Design notes on a minibinder for a Diaporthales DUF167 domain-containing protein

Target, the DUF167 domain-containing protein: MASHRVLQFVAGAKKKPPTVYLHCHVKPGASKVREGITALTDSTIEICVSAVPKDGESNKAVLAVLSEVLGVPKSDLQITRGAKSRDKVIALAGKAIQDGERECISRLLKRLDDAIGSNNS

Starting binder, 82 residues: QSLTDFLREMMEIQAEYYREKYGDEALYRELRREAEELLEEARRRLQENGGEKEDPAENFSIMFYYFSEFQRFIREAVRRRQ

Predicted structure:
């Protein structure tokens, strides 16, 4: 069973909702039409954004790309690590991940993979 | 907060989840023991990479790898209790 370690599902406990963590590497300054998921490596989601390499602008663009690709509201996404880095850890929580770990991870990986095919055309 | 602290928090949440799910204190103690062993190994690997600021991409990959190993351990520990 090959595993992309780009996603990690943490099942919820008494005071914490379930959460998926994503590891992203961001290339800023791309053209608008090239925004999107460009690759999945063993451990990293590669993302291009058109925003300039300023912390706030890249962060907004990354969340917008992920929201569109994963089909989740931006409010369900939060950068938890690497706000000032091209490498970021992003948390996803909310109704989009309530269908159980196996189904959730499979669905999210498929969406990421489909986005690569669409972006490369 | 350090990456080992972040990883510890993720592991603690998972250990608590399985404690609550199965009502099993012995399982919880086993998971906590394994978590500490994995955290120690992760800390050593992060130091080998020059510390927390040297290569964020590799450091995040190390963190995700050890969390994945913890999940594998949990699945096996739960399976043994059937």
């Amino acid at each position: 069973m090959a595993s992309h370690r780009v996603l990690q599902f943490v099942a919820g406990a008494k005071k914490k909702p379930p959460t998926v963590y994503l590891h992203c590497h961001v290339k800023p300054g791309a053209s608008k039409v090239r925004e999107g998921i460009t690759a999945l490596t063993d451990s990293t989601i590669e993302i291009c954004v058109s925003a300039v390499p300023k912390d706030g602008e890249s962060n907004k663009a990354v969340l917008a790309v992920l929201s569109e690709v994963l089909g989740v509201p931006k409010s369900d996404l939060q950068i938890t690590r690497g706000a000032k880095s091209r490498d970021k850890v992003i948390a996803l929580a909310g109704k989009a991940i309530q269908d159980g770990e196996r189904e959730c991870i499979s669905r999210l990986l498929k969406r990421l993979d489909d986005a690569i095919g669409s972006n490369n055309s | 907060q350090s990456l080992t602290d972040f990883l510890r928090e993720m592991m603690e949440i998972q250990a608590e989840y399985y404690r609550e799910k199965y009502g099993d204190e012995a399982l919880y103690r086993e998971l906590r023991r394994e978590a500490e062993e994995l955290l120690e190994e992760a800390r050593r690997r992060l130091q080998e990479n020059g510390g927390e600021k040297e290569d964020p991409a590799e450091n995040f990959s190390i963190m995700f790898y050890y969390f994945s190993e913890f999940q594998r351990f949990i699945r096996e520990a739960v399976r043994r209790r059937q």

The site was a set of target strands bearing Gln8, Val10, Tyr21, His23, Arg81, Asp87 and Val89, bordered by loop residues including Ala11, Lys16 and Ser43. The binder met it mainly with its first and third helices and its N-terminus. All structures and binding outcomes here were computed, and none was checked by experiment. Each variant was made from the best design so far, called the parent.

The first variant put glutamate in place of binder Tyr17, a first-helix residue that rested against target Ala11. Relative to the parent, it was predicted to bind far worse. The binder could not be placed reliably, so there were no new contacts to read. A charged carboxylate was probably a poor substitute for an aromatic ring against this small nonpolar side chain. The starting design remained the parent.

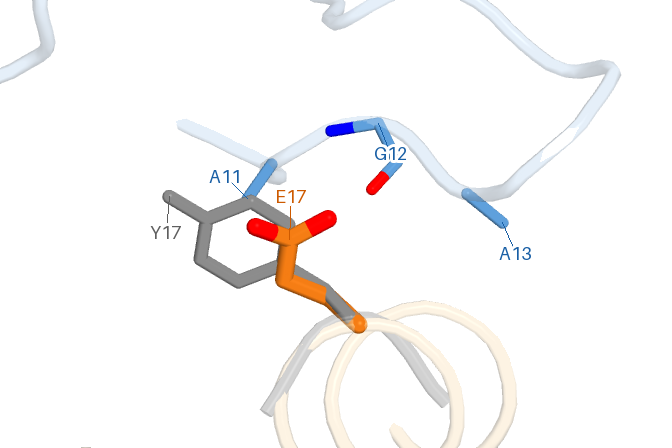
Binder Tyr17 (gray) and its replacement glutamate (orange), with target Ala11, Gly12 and Ala13 (blue). Here and below, any dashes link polar atoms that lie close in one sampled model; the discussion ignores those that don't recur across predictions.

Next came asparagine in place of binder Leu3, which lay against target Arg81 at the start of the first helix. This variant's affinity was estimated to be higher than the parent's. Asn3 formed a hydrogen bond to Arg81, suggesting that a polar amide suited the arginine better than a hydrocarbon did. The change was carried forward.

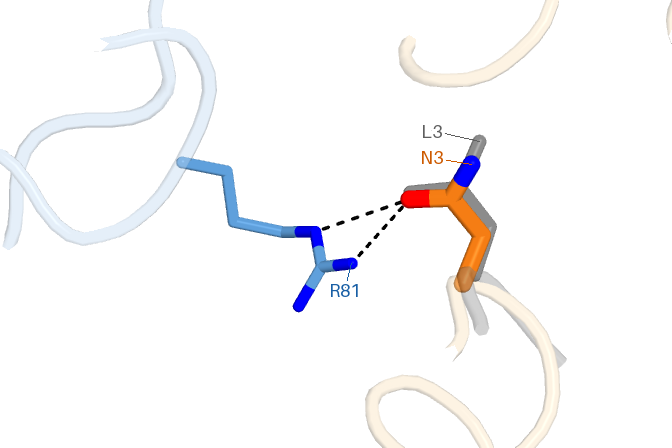
Asparagine in place of binder Leu3, beside target Arg81.

The next variant had isoleucine in place of binder Pro56, a loop residue touching target Ser85, and asparagine in place of third-helix Ser61, which hydrogen-bonded to target Ser43. In silico, the pair raised affinity. Ile56 still touched Ser85, Asn61 bonded to both target His23 and Ser43, and binder Tyr17 gained contact with target Gly12. The longer amide may have helped by bridging two polar residues, but neither change was tested alone. Both were kept.

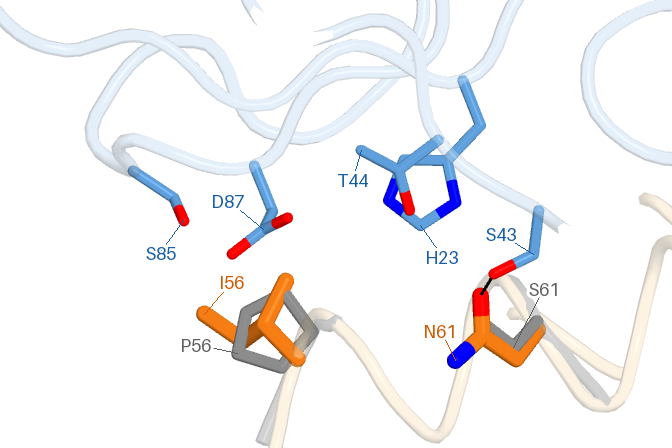
Isoleucine in place of binder Pro56 and asparagine in place of Ser61, near target His23, Ser43 and Ser85.

Tyrosine in place of binder Ile56, beside target Ser85, was paired with threonine in place of Phe64. That third-helix residue touched target Val6, Gln8, Tyr21, Leu22, His23 and Val89, and its backbone hydrogen-bonded to Gln8. The complex was predicted to hold together far less tightly than the parent's, and no dependable arrangement emerged. Threonine was probably too small to cover the middle of the site, although the tyrosine may also have contributed. Both were dropped.

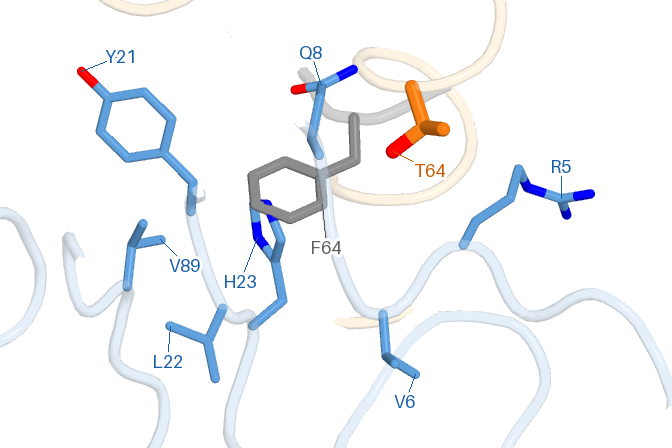
Threonine in place of binder Phe64, among target Gln8, Tyr21, His23 and Val89.

On the first helix, asparagine went in place of Gln14 and aspartate in place of Glu20. Gln14 had hydrogen-bonded to the backbone of target Ala11, while Glu20 touched target Ala13 and bonded to the backbone of Lys14. Once these changes were made, the modelled binder held the target far more loosely. Both new residues only grazed the target, and binder Phe6, Glu16 and Phe64 also lost contacts. Each replacement kept its functional group but was one carbon shorter, so lost reach was a likely cause. The parent stood.

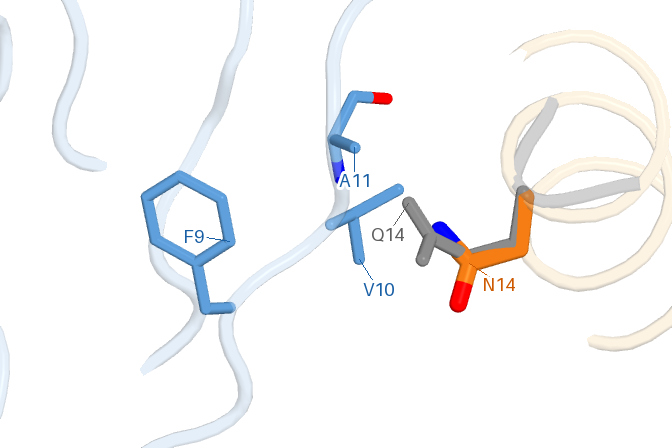
Asparagine in place of binder Gln14, near target Phe9, Val10 and Ala11.

Serine was then tried in place of binder Phe67, which leaned from the third helix onto target Gln8 and Val10. With this change, the binder was expected to grip the target worse. Ser67 kept contact with Gln8 and added a hydrogen bond to it, but no longer reached Val10. The new bond apparently did not repay the loss of nonpolar packing, and Phe67 was retained.

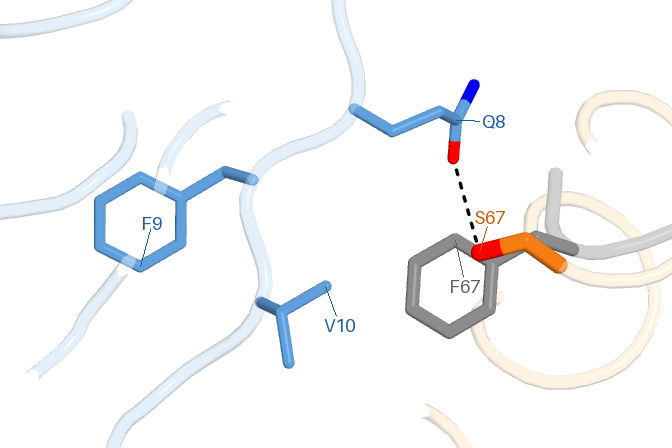
Serine in place of binder Phe67, with target Gln8, Phe9 and Val10.

Another variant put threonine in place of binder Ile13, which touched target Val10 and Lys16, and glycine in place of third-helix Ala57, which touched target Asp87. Relative to the parent, it was predicted to bind better. Thr13 kept the same neighbours, and the Gly57 backbone hydrogen-bonded to Asp87. Binder Asp55 gained a salt bridge to target Arg81 and a bond to the Gly82 backbone, and binder Phe6 reached target Thr80, while binder Ile56 left target Ser85. Removing the alanine methyl may have let the adjoining loop settle closer, though the threonine's share could not be separated. This variant became the parent.

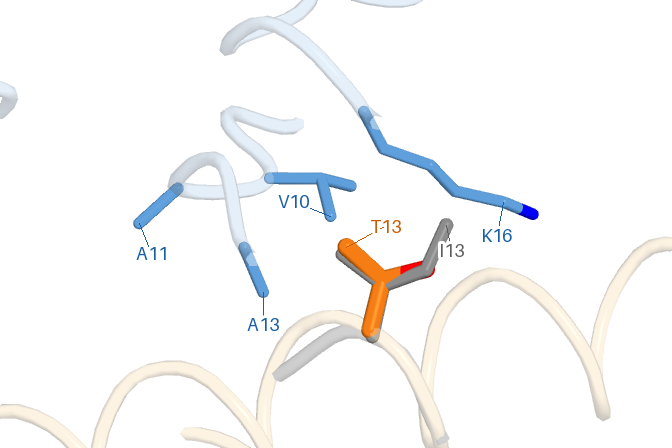
Threonine in place of binder Ile13, near target Val10 and Lys16.

Arginine in place of binder Met10 came with glycine in place of Asp55. The first-helix methionine had lain against target Val10 and Tyr21, and the loop aspartate had engaged target Arg81, Gly82 and Ser85. Affinity was estimated to be far lower than the parent's. Arg10 stayed on Tyr21 and bonded to target Gln8 but lost Val10, and Gly55 kept only the backbone bond to Ser85. A charge on a nonpolar patch, the missing salt bridge, or both could have been responsible. Neither change was kept.

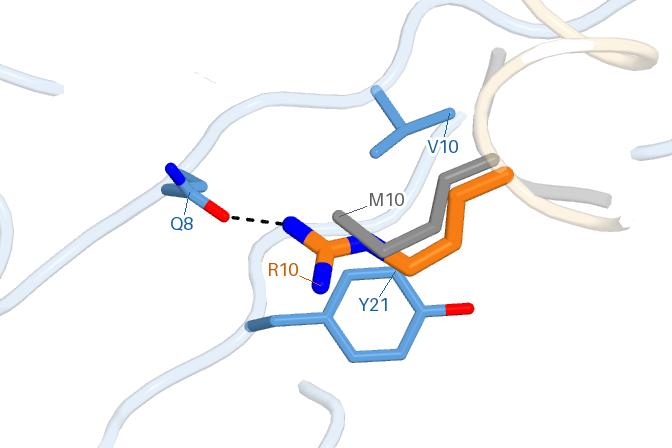
Arginine in place of binder Met10, with target Gln8, Val10 and Tyr21.

Aspartate then went in place of binder Glu16 on the first helix, and leucine in place of Lys53 in the loop. The old residues had only brushed target Ala13 and Arg81, respectively. In silico, affinity was essentially unaltered. The new residues remained just as peripheral, with Asp16 also skimming target Lys16, so there was probably little to gain or lose. The parent was unchanged.

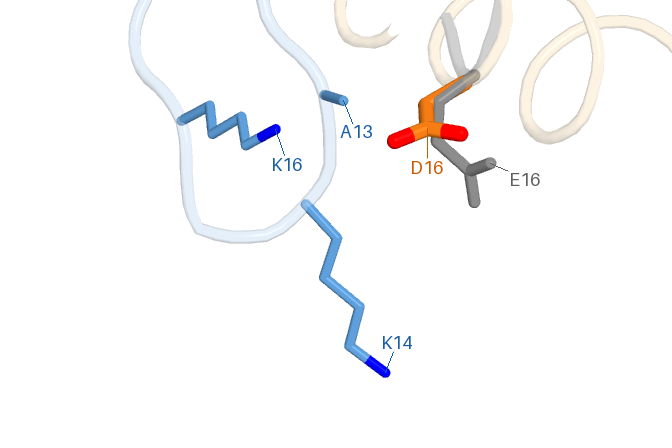
Aspartate in place of binder Glu16, near target Ala13, Lys14 and Lys16.

On the third helix, serine returned in place of Asn61, alongside alanine in place of Gln71. Asn61 had hydrogen-bonded to target His23 and Ser43, and Gln71 to the backbone of target Phe9. The complex was predicted to be about as tight as the parent's. Ser61 bonded only to Ser43, Ala71 made no lasting contact, and binder Ser68 lost its bond to target Gln8. The lost bonds therefore seemed dispensable here, a caution against crediting the earlier gain to Asn61 alone. The parent was retained.

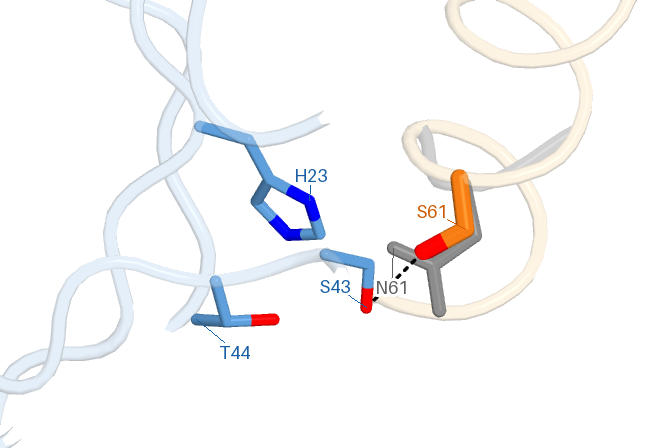
Serine in place of binder Asn61, with target His23, Ser43 and Thr44.

Tryptophan was tried in place of binder Ser2, an N-terminal residue in faint contact with target Arg81. Once it was introduced, the binder was predicted to hold the target far more loosely. Trp2 lay against Arg81, but binder Gln1 and Asn3 lost their hydrogen bonds to that arginine, and binder Phe6 lost target Thr80. The bulky ring appeared to displace more useful polar contacts. Ser2 stayed.

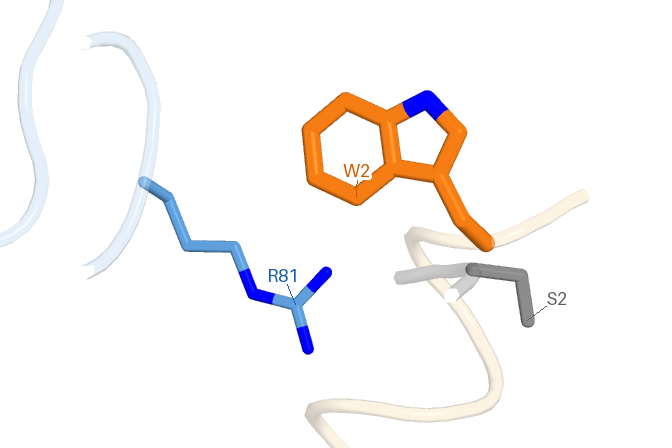
Tryptophan in place of binder Ser2, beside target Arg81.

Leucine went in place of binder Phe60, whose ring extended from the third helix to target His23, Arg81, Asp87, Lys88 and Val89. With leucine, the computed grip was far worse. Leu60 kept His23, Asp87 and Val89 but missed Arg81 and Lys88, and binder Phe6 and Phe64 lost target Thr80 and Val6, respectively. Being nonpolar was apparently not enough, as this surface seemed to need the breadth of a flat ring. The change was discarded.

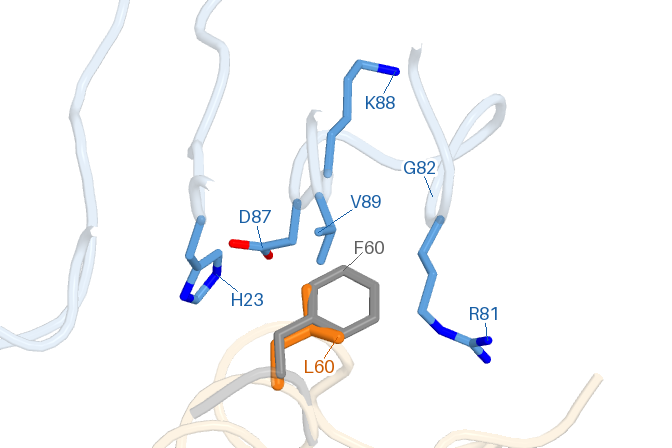
Leucine in place of binder Phe60, among target His23, Arg81, Asp87, Lys88 and Val89.

Leucine in place of Phe60 was next combined with isoleucine in place of binder Phe6, a first-helix residue touching target Tyr21, Thr80, Arg81 and Val89. Relative to the parent, predicted binding was far worse. Ile6 reached only Arg81, while Leu60 kept target Lys88 this time but again missed Arg81. The branched isoleucine covered less than the ring had, yet its cost was unclear because Leu60 alone had caused a large drop. The parent stood.

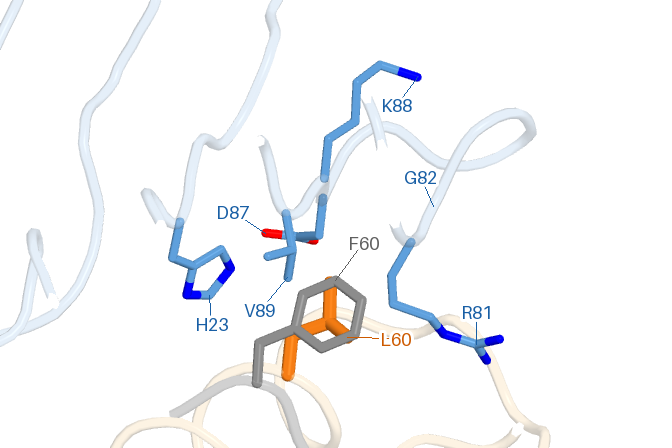
Leucine in place of binder Phe60 in the Ile6 variant, near target His23, Arg81, Lys88 and Val89.

Aspartate in place of the same Phe6 was also paired with leucine in place of Phe60, replacing both rings that met target Arg81 and Val89. Affinity was estimated to be far below the parent's. Asp6 formed a salt bridge with Arg81 but made none of the ring's packing contacts, and binder Asp55 lost its own bridge to that arginine. Leu60 missed target Arg81 and Lys88. One ion pair seemed merely to have replaced another without making up for the lost packing. Both phenylalanines stayed.

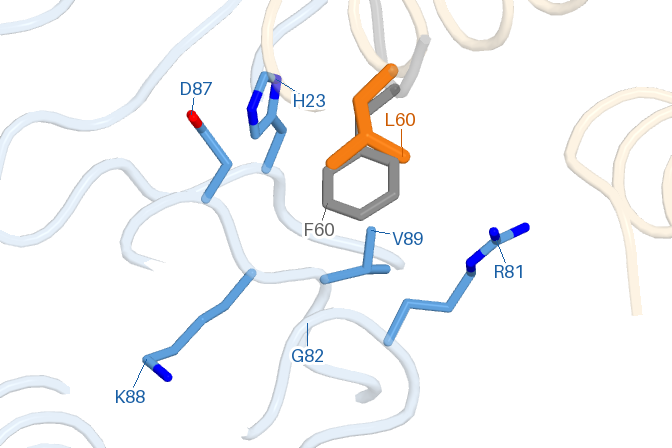
Leucine in place of binder Phe60 in the Asp6 variant, near target His23, Arg81, Asp87 and Val89.

Methionine in place of binder Ser2, at the fringe of target Arg81, came with tyrosine in place of Glu20, which rested on target Ala13 and Lys14. In silico, the pair lowered affinity sharply. Neither new residue held a stable contact. Binder Gln1 and Asn3 again lost their bonds to Arg81, and binder Asp55 sat near the like charge of target Asp87. The resemblance to the tryptophan variant suggested that bulk at position 2 unsettled the N-terminus, though losing Glu20 may also have mattered. Neither was carried forward.

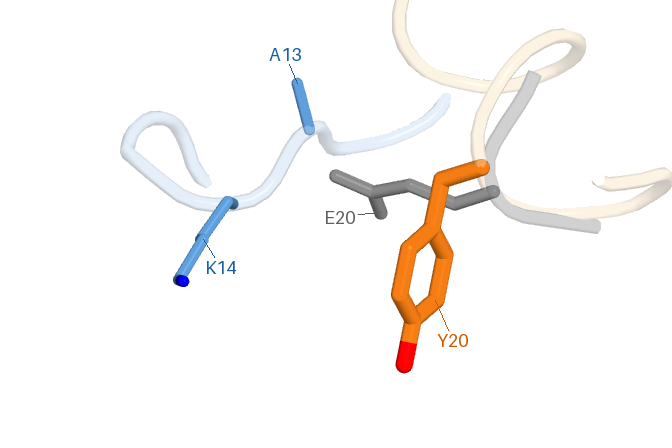
Tyrosine in place of binder Glu20, with target Ala13 and Lys14.

Glutamate was tried in place of binder Gln71, whose amide bonded to the backbone of target Phe9. The modelled complex was less tight than the parent's. Glu71 lost that bond and lay close to target Glu101, and binder Phe64 lost target Val6. Alanine had also given up the bond, in a variant with no evident penalty, so charge repulsion was the likelier cause. Gln71 was retained.

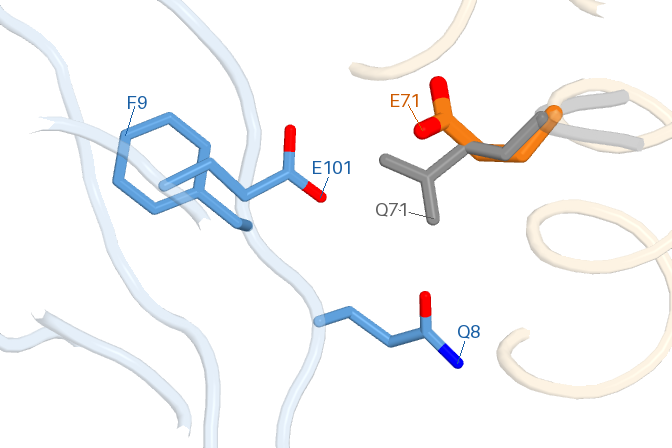
Glutamate in place of binder Gln71, near target Gln8, Phe9 and Glu101.

The best design overall carried asparagine in place of Leu3, threonine in place of Ile13, isoleucine in place of Pro56, glycine in place of Ala57 and asparagine in place of Ser61. It was predicted to bind far better than the starting design, and its interface was modelled with confidence.

Final binder: QSNTDFLREMMETQAEYYREKYGDEALYRELRREAEELLEEARRRLQENGGEKEDIGENFNIMFYYFSEFQRFIREAVRRRQ

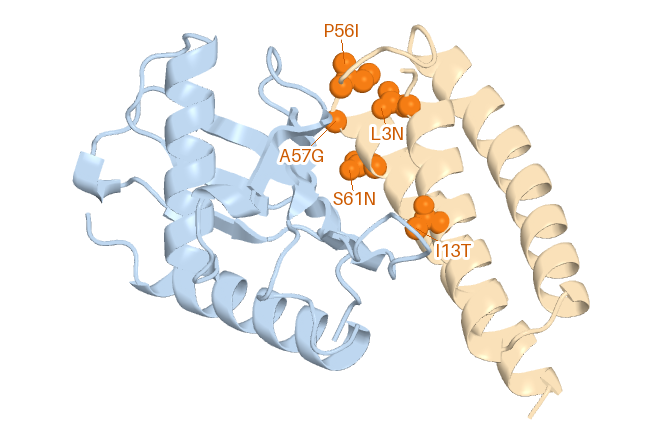
The whole final complex, with the target pale blue, the binder pale orange and the side chains that differ from the start as orange spheres.

The predictions favored broad nonpolar cover of the target's strands, supplied by binder Phe6, Met10, Phe60, Phe64 and Phe67. Single changes supported aromatic rings at 60 and 67, while the evidence for the others came from paired changes. Around target Arg81, they favored polar partners: an amide at binder position 3, a small residue at 2 that left the N-terminal hydrogen bonds intact, and probably an acid at 55. Glycine at 57 was favored together with threonine at 13. Along the target loop from Ala11 to Lys14, the preferred binder residues were Tyr17 and, less certainly, the long polar Gln14 and Glu20.

Binder positions 16, 53, 61 and 71 tolerated some variation. The predictions argued against shrinking the central rings, even in exchange for a hydrogen bond or salt bridge, against bulk at binder position 2, and against a negative charge at 17 or at 71, where it faced target Glu101.